Designing a helical minibinder against a DUF3168 domain-containing protein

How does a small helical protein hold on to a surface that is partly greasy and partly charged? That is the problem at this site on our target, a DUF3168 domain-containing protein. Strands and loops present aromatic rings and prolines right beside arginines. Covering the rings sheds water favorably, but covering a charge is costly unless the binder supplies a partner for it. Every structure and outcome you will hear about is computed, not measured.

Here is the target: MNYQAIRAAYEAPIATACAALSPAVPVFFDNLAASTLTSTSEYVLVNISFGLTTETALKTDFDYVRGSIVCRVHTPKGKGSTRNQTIINAITGAFQTLNATPRAAGAGVYARVGQISGPTFDAPVDLPHYIGRFSCGFTATVYP

And here is the starting binder, with 84 residues: SFKRIERIFKRVQRLIREVFKKLEKTKDSEERKEMLEYAIEIIENLIFMVEDEMKEDDGEYSEELKRMKKKLKSNKRELERLLN

Predicted structure:
Amino acid sequence: MNYQAIRAAYEAPIATACAALSPAVPVFFDNLAASTLTSTSEYVLVNISFGLTTETALKTDFDYVRGSIVCRVHTPKGKGSTRNQTIINAITGAFQTLNATPRAAGAGVYARVGQISGPTFDAPVDLPHYIGRFSCGFTATVYP
Amino acid sequence: SFKRIERIFKRVQRLIREVFKKLEKTKDSEERKEMLEYAIEIIENLIFMVEDEMKEDDGEYSEELKRMKKKLKSNKRELERLLN
């Protein structure tokens, strides 16, 4: 199972979409040091979890993986919601393109995302950020 | 390459036969839905592979690729009908 290639199939479109924004928005994937960010930073935190699902009841010759993606979009507090929503739309637009494209980048991986849950928005009292959060499931298949 | 796609196509046909066999024994609606959605996704991805190969092919395997695509689309429609 090539989990790195599967992860890349989701990480690359997110990073590309955020890099194309004006100004560009940095994206931090699992286990990155977010402590270098400031209260005025715009950034996206992305968590990709590989599911324990499963298994269908079928014997199969294909590597099939399920999981979930959670995105947390950070923009400065007190500046409205529009920029946060724009960043979210860039990411969800990249997911629409991913689902429409017959192959993911590289390695024989076919990657899809499921229905978007959210977004929900929060501006926690003890943080300087307005945070938009959304999630979706994913499926990925590697053909032999 | 055509040989790779042909190998994958045969495996997908085996998967489809296994799905029908399992559906005869499976009554739980969520389990049935999972099997069908999985098989449909696998078929859709193979249709894209066949379409890409048709663009690369100099016509040598054109009729075989067209037949595969037709069969896969028929398979997909049949499985989608069972979802409803």
């Amino acid at each position: 199972m090539n989990y790195q290639a599967i992860r890349a199939a989701y990480e690359a479109p997110i990073a590309t979409a955020c890099a194309a924004l004006s100004p560009a928005v940095p994206v931090f994937f699992d286990n990155l040091a977010a402590s270098t960010l400031t209260s005025t930073s715009e950034y996206v935190l992305v968590n990709i979890s590989f599911g324990l699902t499963t298994e269908t009841a079928l014997k199969t010759d294909f590597d099939y993986v399920r999981g979930s993606i959670v995105c947390r979009v950070h923009t400065p507090k007190g500046k409205g919601s529009t920029r946060n929503q724009t960043i979210i739309n860039a990411i969800t637009g990249a997911f629409q393109t991913l689902n429409a494209t017959p192959r993911a980048a590289g390695a024989g991986v076919y990657a899809r995302v499921g229905q978007i849950s959210g977004p929900t928005f929060d501006a926690p009292v003890d943080l300087p950020h307005y945070i938009g959060r959304f999630s979706c499931g994913f499926t990925a298949t590697v053909y032999p | 390459s055509f040989k790779r796609i042909e190998r994958i196509f045969k495996r997908v046909q085996r998967l489809i036969r296994e799905v029908f066999k399992k559906l005869e024994k499976t009554k739980d609606s969520e389990e049935r839905k999972e099997m069908l959605e999985y098989a449909i996704e696998i078929i859709e991805n193979l249709i894209f592979m066949v379409e890409d190969e048709m663009k690369e092919d100099d016509g040598e395997y054109s009729e075989e690729l067209k037949r595969m695509k037709k069969k896969l689309k028929s398979n997909k429609r049949e499985l989608e009908r069972l979802l409803n």

Two binder helices face the target. The first runs past the target's Leu58, Asp61 and Phe62 and reaches Tyr143 and Pro144. The second crosses the target's Tyr64, Tyr110 and Arg112 and extends to the loop bearing Pro102 and Arg103. Each variant is made from the best design so far, which I call the baseline, and is compared with it.

We begin in the first helix, changing leucine 15 to phenylalanine. As a result, predicted affinity is neither gained nor lost. The leucine only grazes the target's Leu58 and Phe62, whereas the ring rests against both and against Thr60. There is evidently room here, but filling it earns nothing obvious, and we keep the leucine.

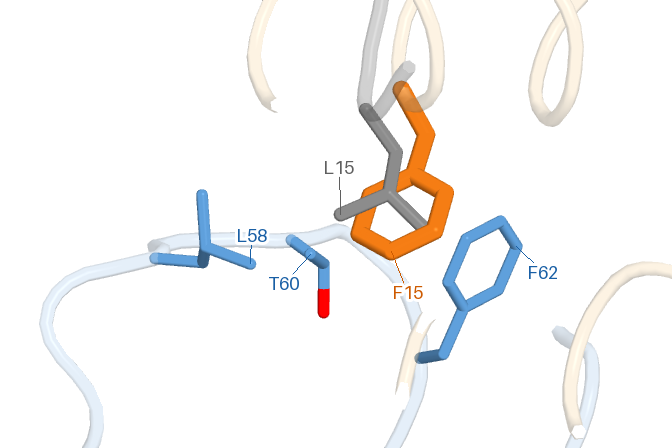
Leucine 15 to phenylalanine beside the target's Leu58, Thr60 and Phe62, with the old side chain gray, the new one orange and target residues blue. The close-ups each come from a single predicted structure, whose polar contacts are dashed; some don't hold up in repeat predictions, and the text doesn't count them.

In the second helix, we take phenylalanine 48 to tyrosine. Against the baseline, this variant ties on predicted affinity. Either ring lies against the target's Pro102, and the added hydroxyl finds no hydrogen-bond partner on the target. The baseline stays as it is.

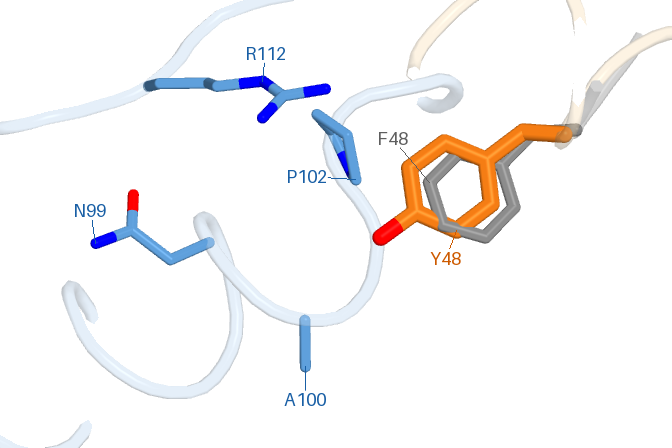
Phenylalanine 48 to tyrosine, with the target's Asn99, Ala100, Pro102 and Arg112.

Next comes glutamate 41 to methionine. Swapped into the baseline, it impairs modelled binding. The glutamate lies along the target's Arg112 and hydrogen-bonds to Thr139. Methionine has similar reach but no carboxylate, so the loss of polar pairing is a plausible cause. The variant cannot be placed on the target with confidence, however, so we cannot inspect its contacts. Glutamate stays.

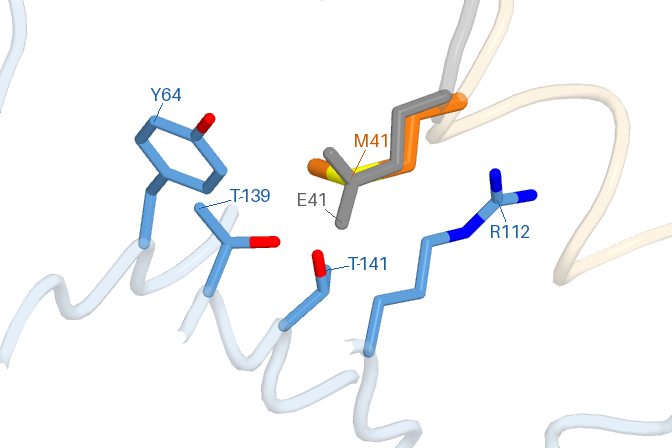
Glutamate 41 to methionine, with the target's Tyr64, Arg112, Thr139 and Thr141.

Now we make two edits together, arginine 11 to phenylalanine and phenylalanine 48 to valine. The pair likely ties with the baseline on predicted binding. The binder's Arg11 touches the target's Asp61 and Phe62, while the new ring touches Asp61 and Pro144. Valine, though much smaller than the ring it replaces, still reaches the target's Pro102. Both edits may be harmless, or their effects may cancel. Neither is carried forward.

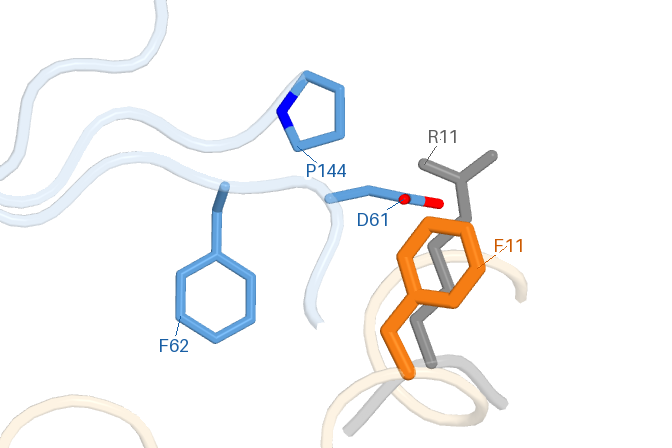
Arginine 11 to phenylalanine, with the target's Asp61, Phe62 and Pro144.

Consider asparagine 45 to aspartate. Versus the baseline, this variant is predicted to bind far better. The asparagine sits against the target's Tyr110 and Tyr143 and hydrogen-bonds to Arg112. Aspartate, nearly identical in shape, keeps both ring contacts, forms a salt bridge with Arg112 and hydrogen-bonds to Tyr143. Elsewhere, the binder's Ile8, Tyr38 and Phe48 pick up contacts with the target's Phe62, Thr60 and Thr101, respectively, while its Ile42 gives up a backbone hydrogen bond to Tyr143. My reading is that the edit puts a negative charge just where the arginine needs one, without disturbing the fit. This becomes our baseline.

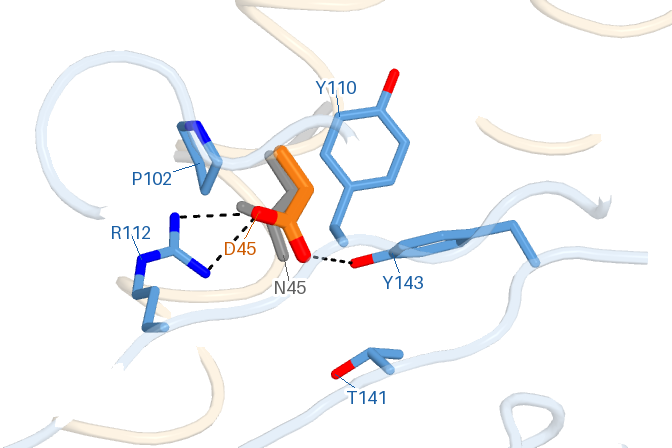
Asparagine 45 to aspartate, with the target's Pro102, Tyr110, Arg112, Thr141 and Tyr143.

On that background we repeat glutamate 41 to methionine, and as a result predicted affinity is lost. In this baseline the glutamate makes a salt bridge and a backbone hydrogen bond with the target's Arg112, besides its bond to Thr139. Methionine touches both residues but makes none of those bonds, and the binder's Arg4 also loses its hydrogen bond to the target's Pro144. Both backgrounds suggest that covering this polar patch is no substitute for pairing with it. We keep the glutamate.

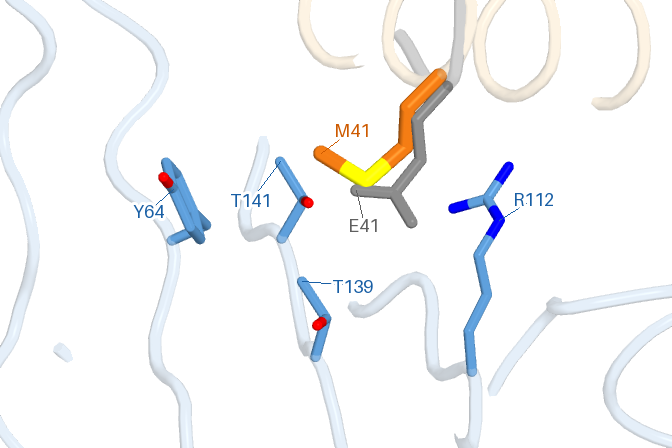
Glutamate 41 to methionine in the Asp45 binder, with the target's Tyr64, Arg112, Thr139 and Thr141.

Near the start of the second helix, we shorten glutamate 31 to aspartate. Against the baseline, the variant ties on computed affinity. The glutamate touches the target's Ala57, and the aspartate makes no lasting contact. That peripheral touch seems to be worth little, and the baseline is unchanged.

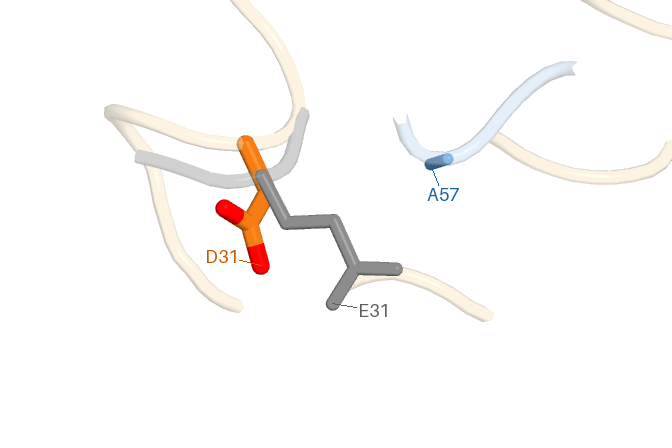
Glutamate 31 to aspartate, near the target's Ala57.

Then we try methionine 49 to valine. This swap severely impairs predicted binding. The long, flexible methionine lies against the target's Tyr110 and Tyr143. Valine is short, branched near the backbone and less comfortable in a helix, so it probably cannot cover those rings as well. That is an inference from the old contacts, since no reliable complex emerges for the variant. Methionine stays.

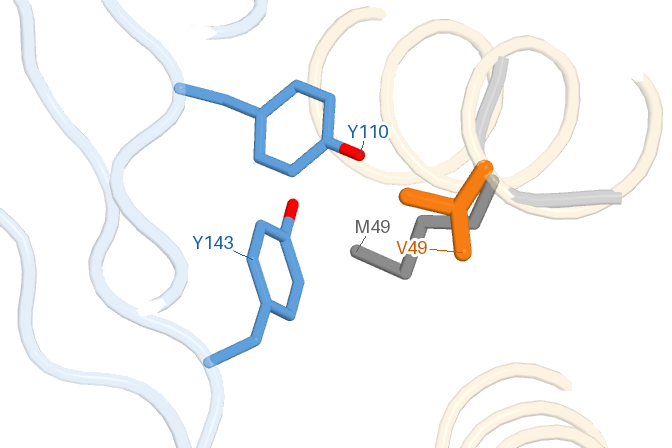
Methionine 49 to valine, the variant laid onto the earlier design's pose, with the target's Tyr110 and Tyr143.

Returning to position 45, we lengthen aspartate 45 to glutamate. Against the baseline, this likely loses on modelled binding. The salt bridge to the target's Arg112 survives, but the side chain leaves Tyr110 and Tyr143 for Tyr64. The first helix makes some new contacts, while the binder's Arg4 loses its hydrogen bonds to the backbone of the target's Tyr143 and Pro144, and its Tyr38 loses the bond to Thr60. Taken with the asparagine, this suggests that the position needs both the charge and the short reach. Aspartate stays.

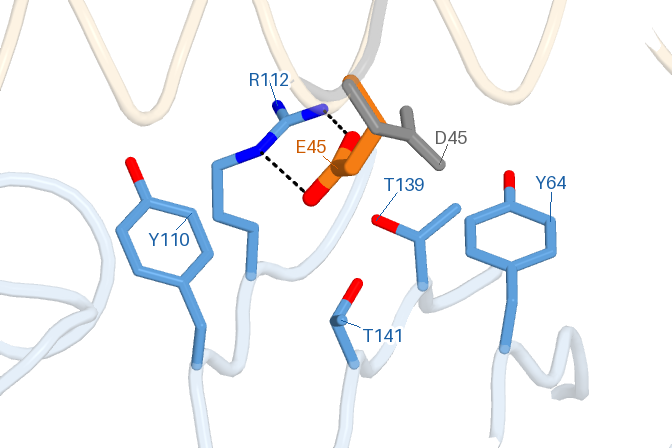
Aspartate 45 to glutamate, the old binder laid onto the new pose, with the target's Tyr64, Tyr110, Arg112, Thr139 and Thr141.

One helical turn along, we change phenylalanine 48 to leucine. Versus the baseline, it is expected to bind better. The ring lies along the target's Ala100, Thr101 and Pro102. Leucine keeps Pro102 and exchanges the others for Arg103 and Tyr110. Recall that tyrosine, and valine in a double edit, reached only Pro102 and tied, albeit on the earlier background. Perhaps a medium-sized, branched side chain best fits the space between that loop and Tyr110. This variant is the new baseline.

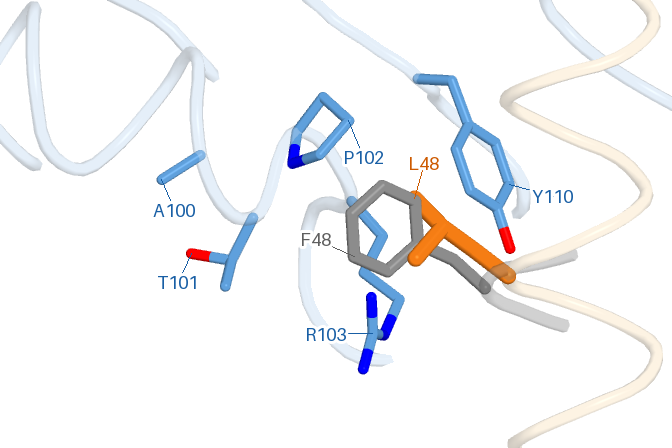
Phenylalanine 48 to leucine, with the target's Ala100, Thr101, Pro102, Arg103 and Tyr110.

Now we reverse a charge with glutamate 31 to lysine. As a result, computed affinity is neither gained nor lost. The glutamate merely brushes the target's Ala57, and the lysine finds no consistent partner. With the aspartate result, this points to a position outside the working interface. We leave it as glutamate.

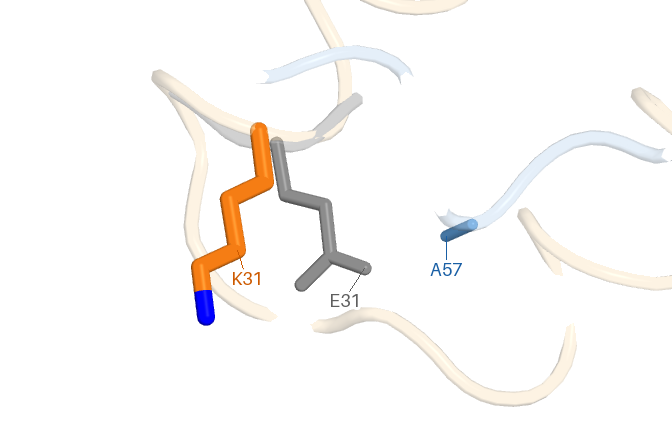
Glutamate 31 to lysine, near the target's Ala57.

Next is isoleucine 42 to methionine. Against the baseline, this variant loses heavily on predicted affinity. The isoleucine nestles among the target's Phe62, Thr141 and Tyr143. Methionine is also hydrophobic, but longer, unbranched and more flexible, so the likely problem is shape. Its placement on the target is too uncertain to confirm that. We keep isoleucine.

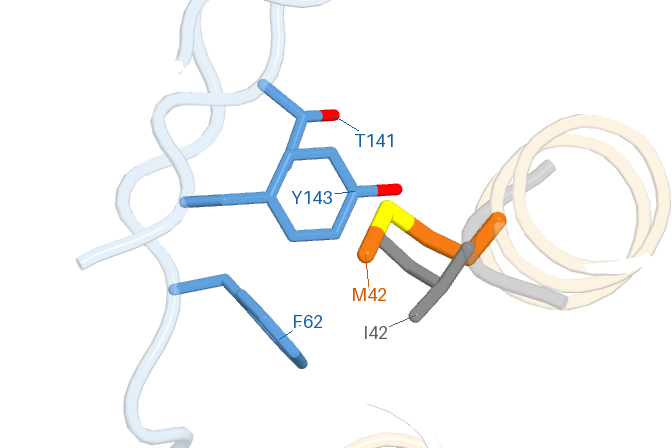
Isoleucine 42 to methionine, with the target's Phe62, Thr141 and Tyr143.

At the start of the first helix, we change arginine 4 to glutamate. Swapped into the baseline, this sharply impairs modelled binding. The arginine hydrogen-bonds to the backbone of the target's Pro144, the last residue of the chain shown. Glutamate is shorter, oppositely charged and unable to donate a hydrogen bond to backbone oxygen. Any of these could matter, and the variant yields no trustworthy complex to help us choose. Arginine stays.

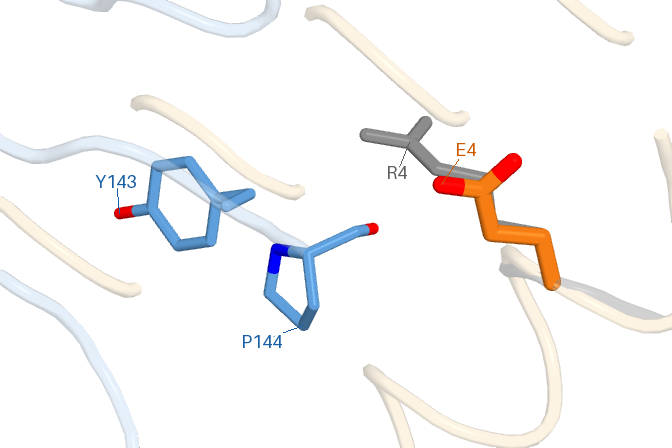
Arginine 4 to glutamate, the variant laid onto the earlier design's pose, with the target's Tyr143 and Pro144.

Back in the second helix, we take glutamate 44 to aspartate. Against the baseline, this likely ties on predicted binding. The glutamate forms a salt bridge with the target's Arg112, which the aspartate scarcely reaches. Perhaps the bridge is dispensable because the binder's Glu41 and Asp45 already pair with that arginine. The edit is not carried forward.

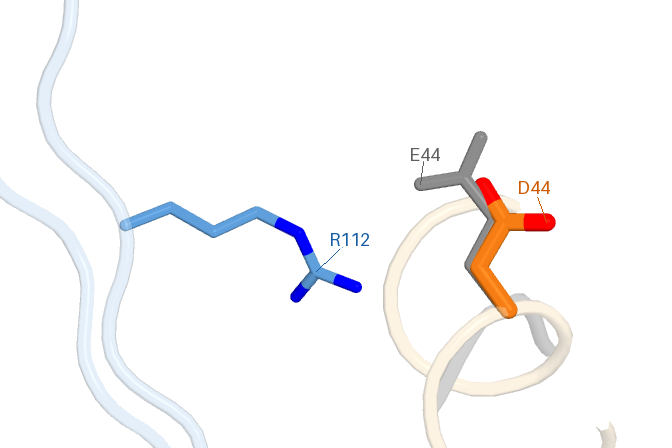
Glutamate 44 to aspartate, with the target's Arg112.

In the third helix, we change lysine 70 to glycine. Versus the baseline, it is predicted to bind about equally well. Neither residue makes a lasting contact with the target. Glycine tends to destabilize helices, but any such cost does not show in this comparison. We keep the lysine.

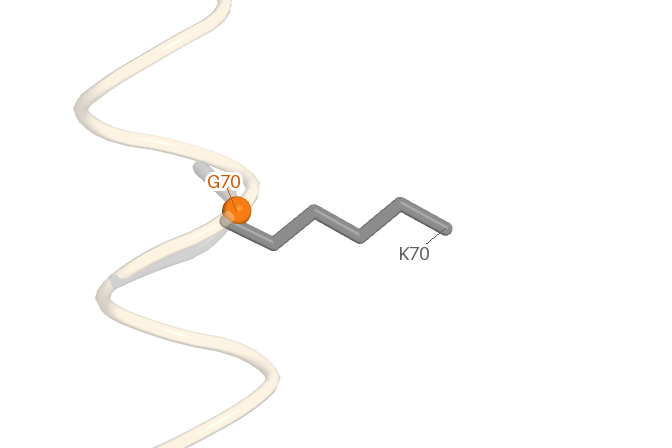
Lysine 70 to glycine, with no target residue close enough to be drawn.

Now we combine arginine 4 to glutamine with glutamate 31 to arginine. As a result, a great deal of predicted affinity is lost. The glutamine touches the target's Tyr143 but lacks the hydrogen bond to Pro144, and the new Arg31 has no stable partner. The interface also rearranges. The binder's Glu41 loses its packing against the target's Arg112 and pairs with Arg66, while its Ile42 and Asp45 engage Tyr64. The binder's Arg11 and Tyr38 lose their bonds to the target's Asp61 and Thr60. Earlier single edits make position 4 the stronger suspect, but this pair cannot settle it. Both edits are dropped.

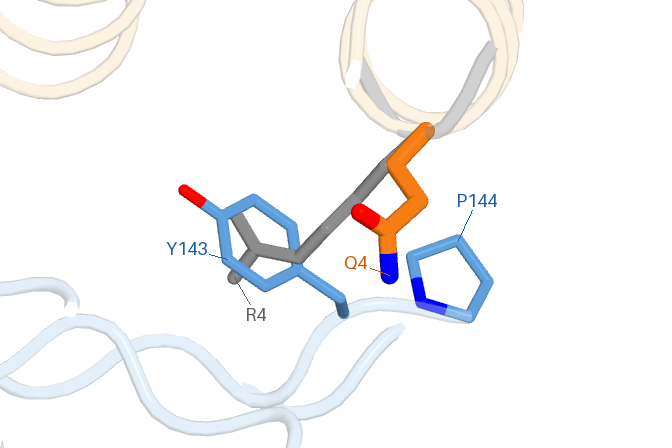
Arginine 4 to glutamine, the old binder laid onto the new pose, with the target's Tyr143 and Pro144.

We also pair glutamate 18 to lysine with tyrosine 38 to methionine. Against the baseline, this variant wins on predicted affinity. Like the glutamate, the lysine touches the target's Leu58, and it adds a hydrogen bond to the backbone of Lys59. Methionine keeps the tyrosine's contacts with the target's Thr60 and Tyr64 but gives up Leu58 and the hydrogen bond to Thr60. Elsewhere, the binder's Glu34 gains the target's Thr54, its Leu15 and Val19 leave Leu58, and its Arg11 loses a salt bridge to Asp61. The new hydrogen bond may help, or a slimmer residue may let the loop settle differently. We cannot divide the credit, and both edits are carried forward.

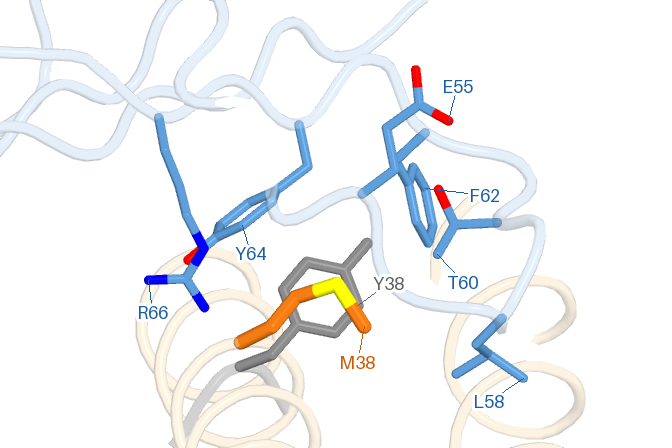
Tyrosine 38 to methionine, with the target's Glu55, Leu58, Thr60, Phe62, Tyr64 and Arg66.

That gives us the best design overall, carrying Lys18, Met38, Asp45 and Leu48. Its modelled interface is confident, and it is predicted to bind far better than the starting binder.

Here is its sequence: SFKRIERIFKRVQRLIRKVFKKLEKTKDSEERKEMLEMAIEIIEDLILMVEDEMKEDDGEYSEELKRMKKKLKSNKRELERLLN

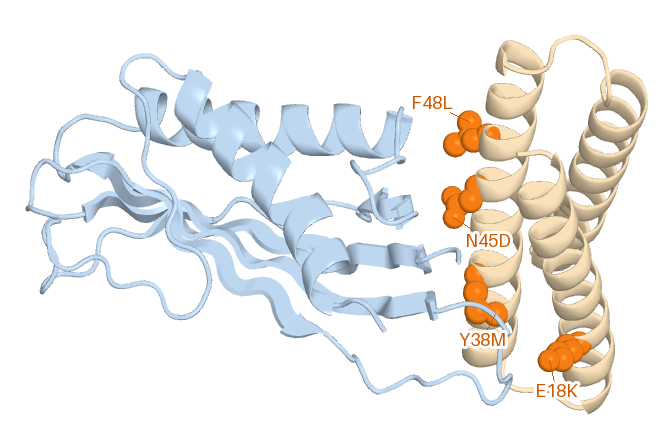
The whole final complex, with the target pale blue, the binder pale orange and side chains that differ from the start as orange spheres.

So what does this target want? The predictions favor acidic partners for its Arg112: a short aspartate at binder position 45, lying against the target's Tyr110 and Tyr143, and a glutamate at 41 that also bonds to Thr139. Around these they favor hydrophobic side chains of particular shapes, with isoleucine at 42 against the target's Phe62 and Tyr143, methionine at 49 against its Tyr110 and Tyr143, and leucine at 48 beside its Pro102. They favor arginine at binder position 4, reaching the target's Pro144 backbone, and, as a pair, lysine at 18 and methionine at 38 along the loop around its Thr60.

The same predictions argue against methionine at binder positions 41 or 42, a neutral amide or a longer acid at 45, valine at 49, and replacing Arg4. Positions 15, 31, 44 and 70 tolerate the single edits tried without gaining from them. What the predictions favor, then, is matching charge and shape together around the target's Arg112, Tyr110 and Tyr143.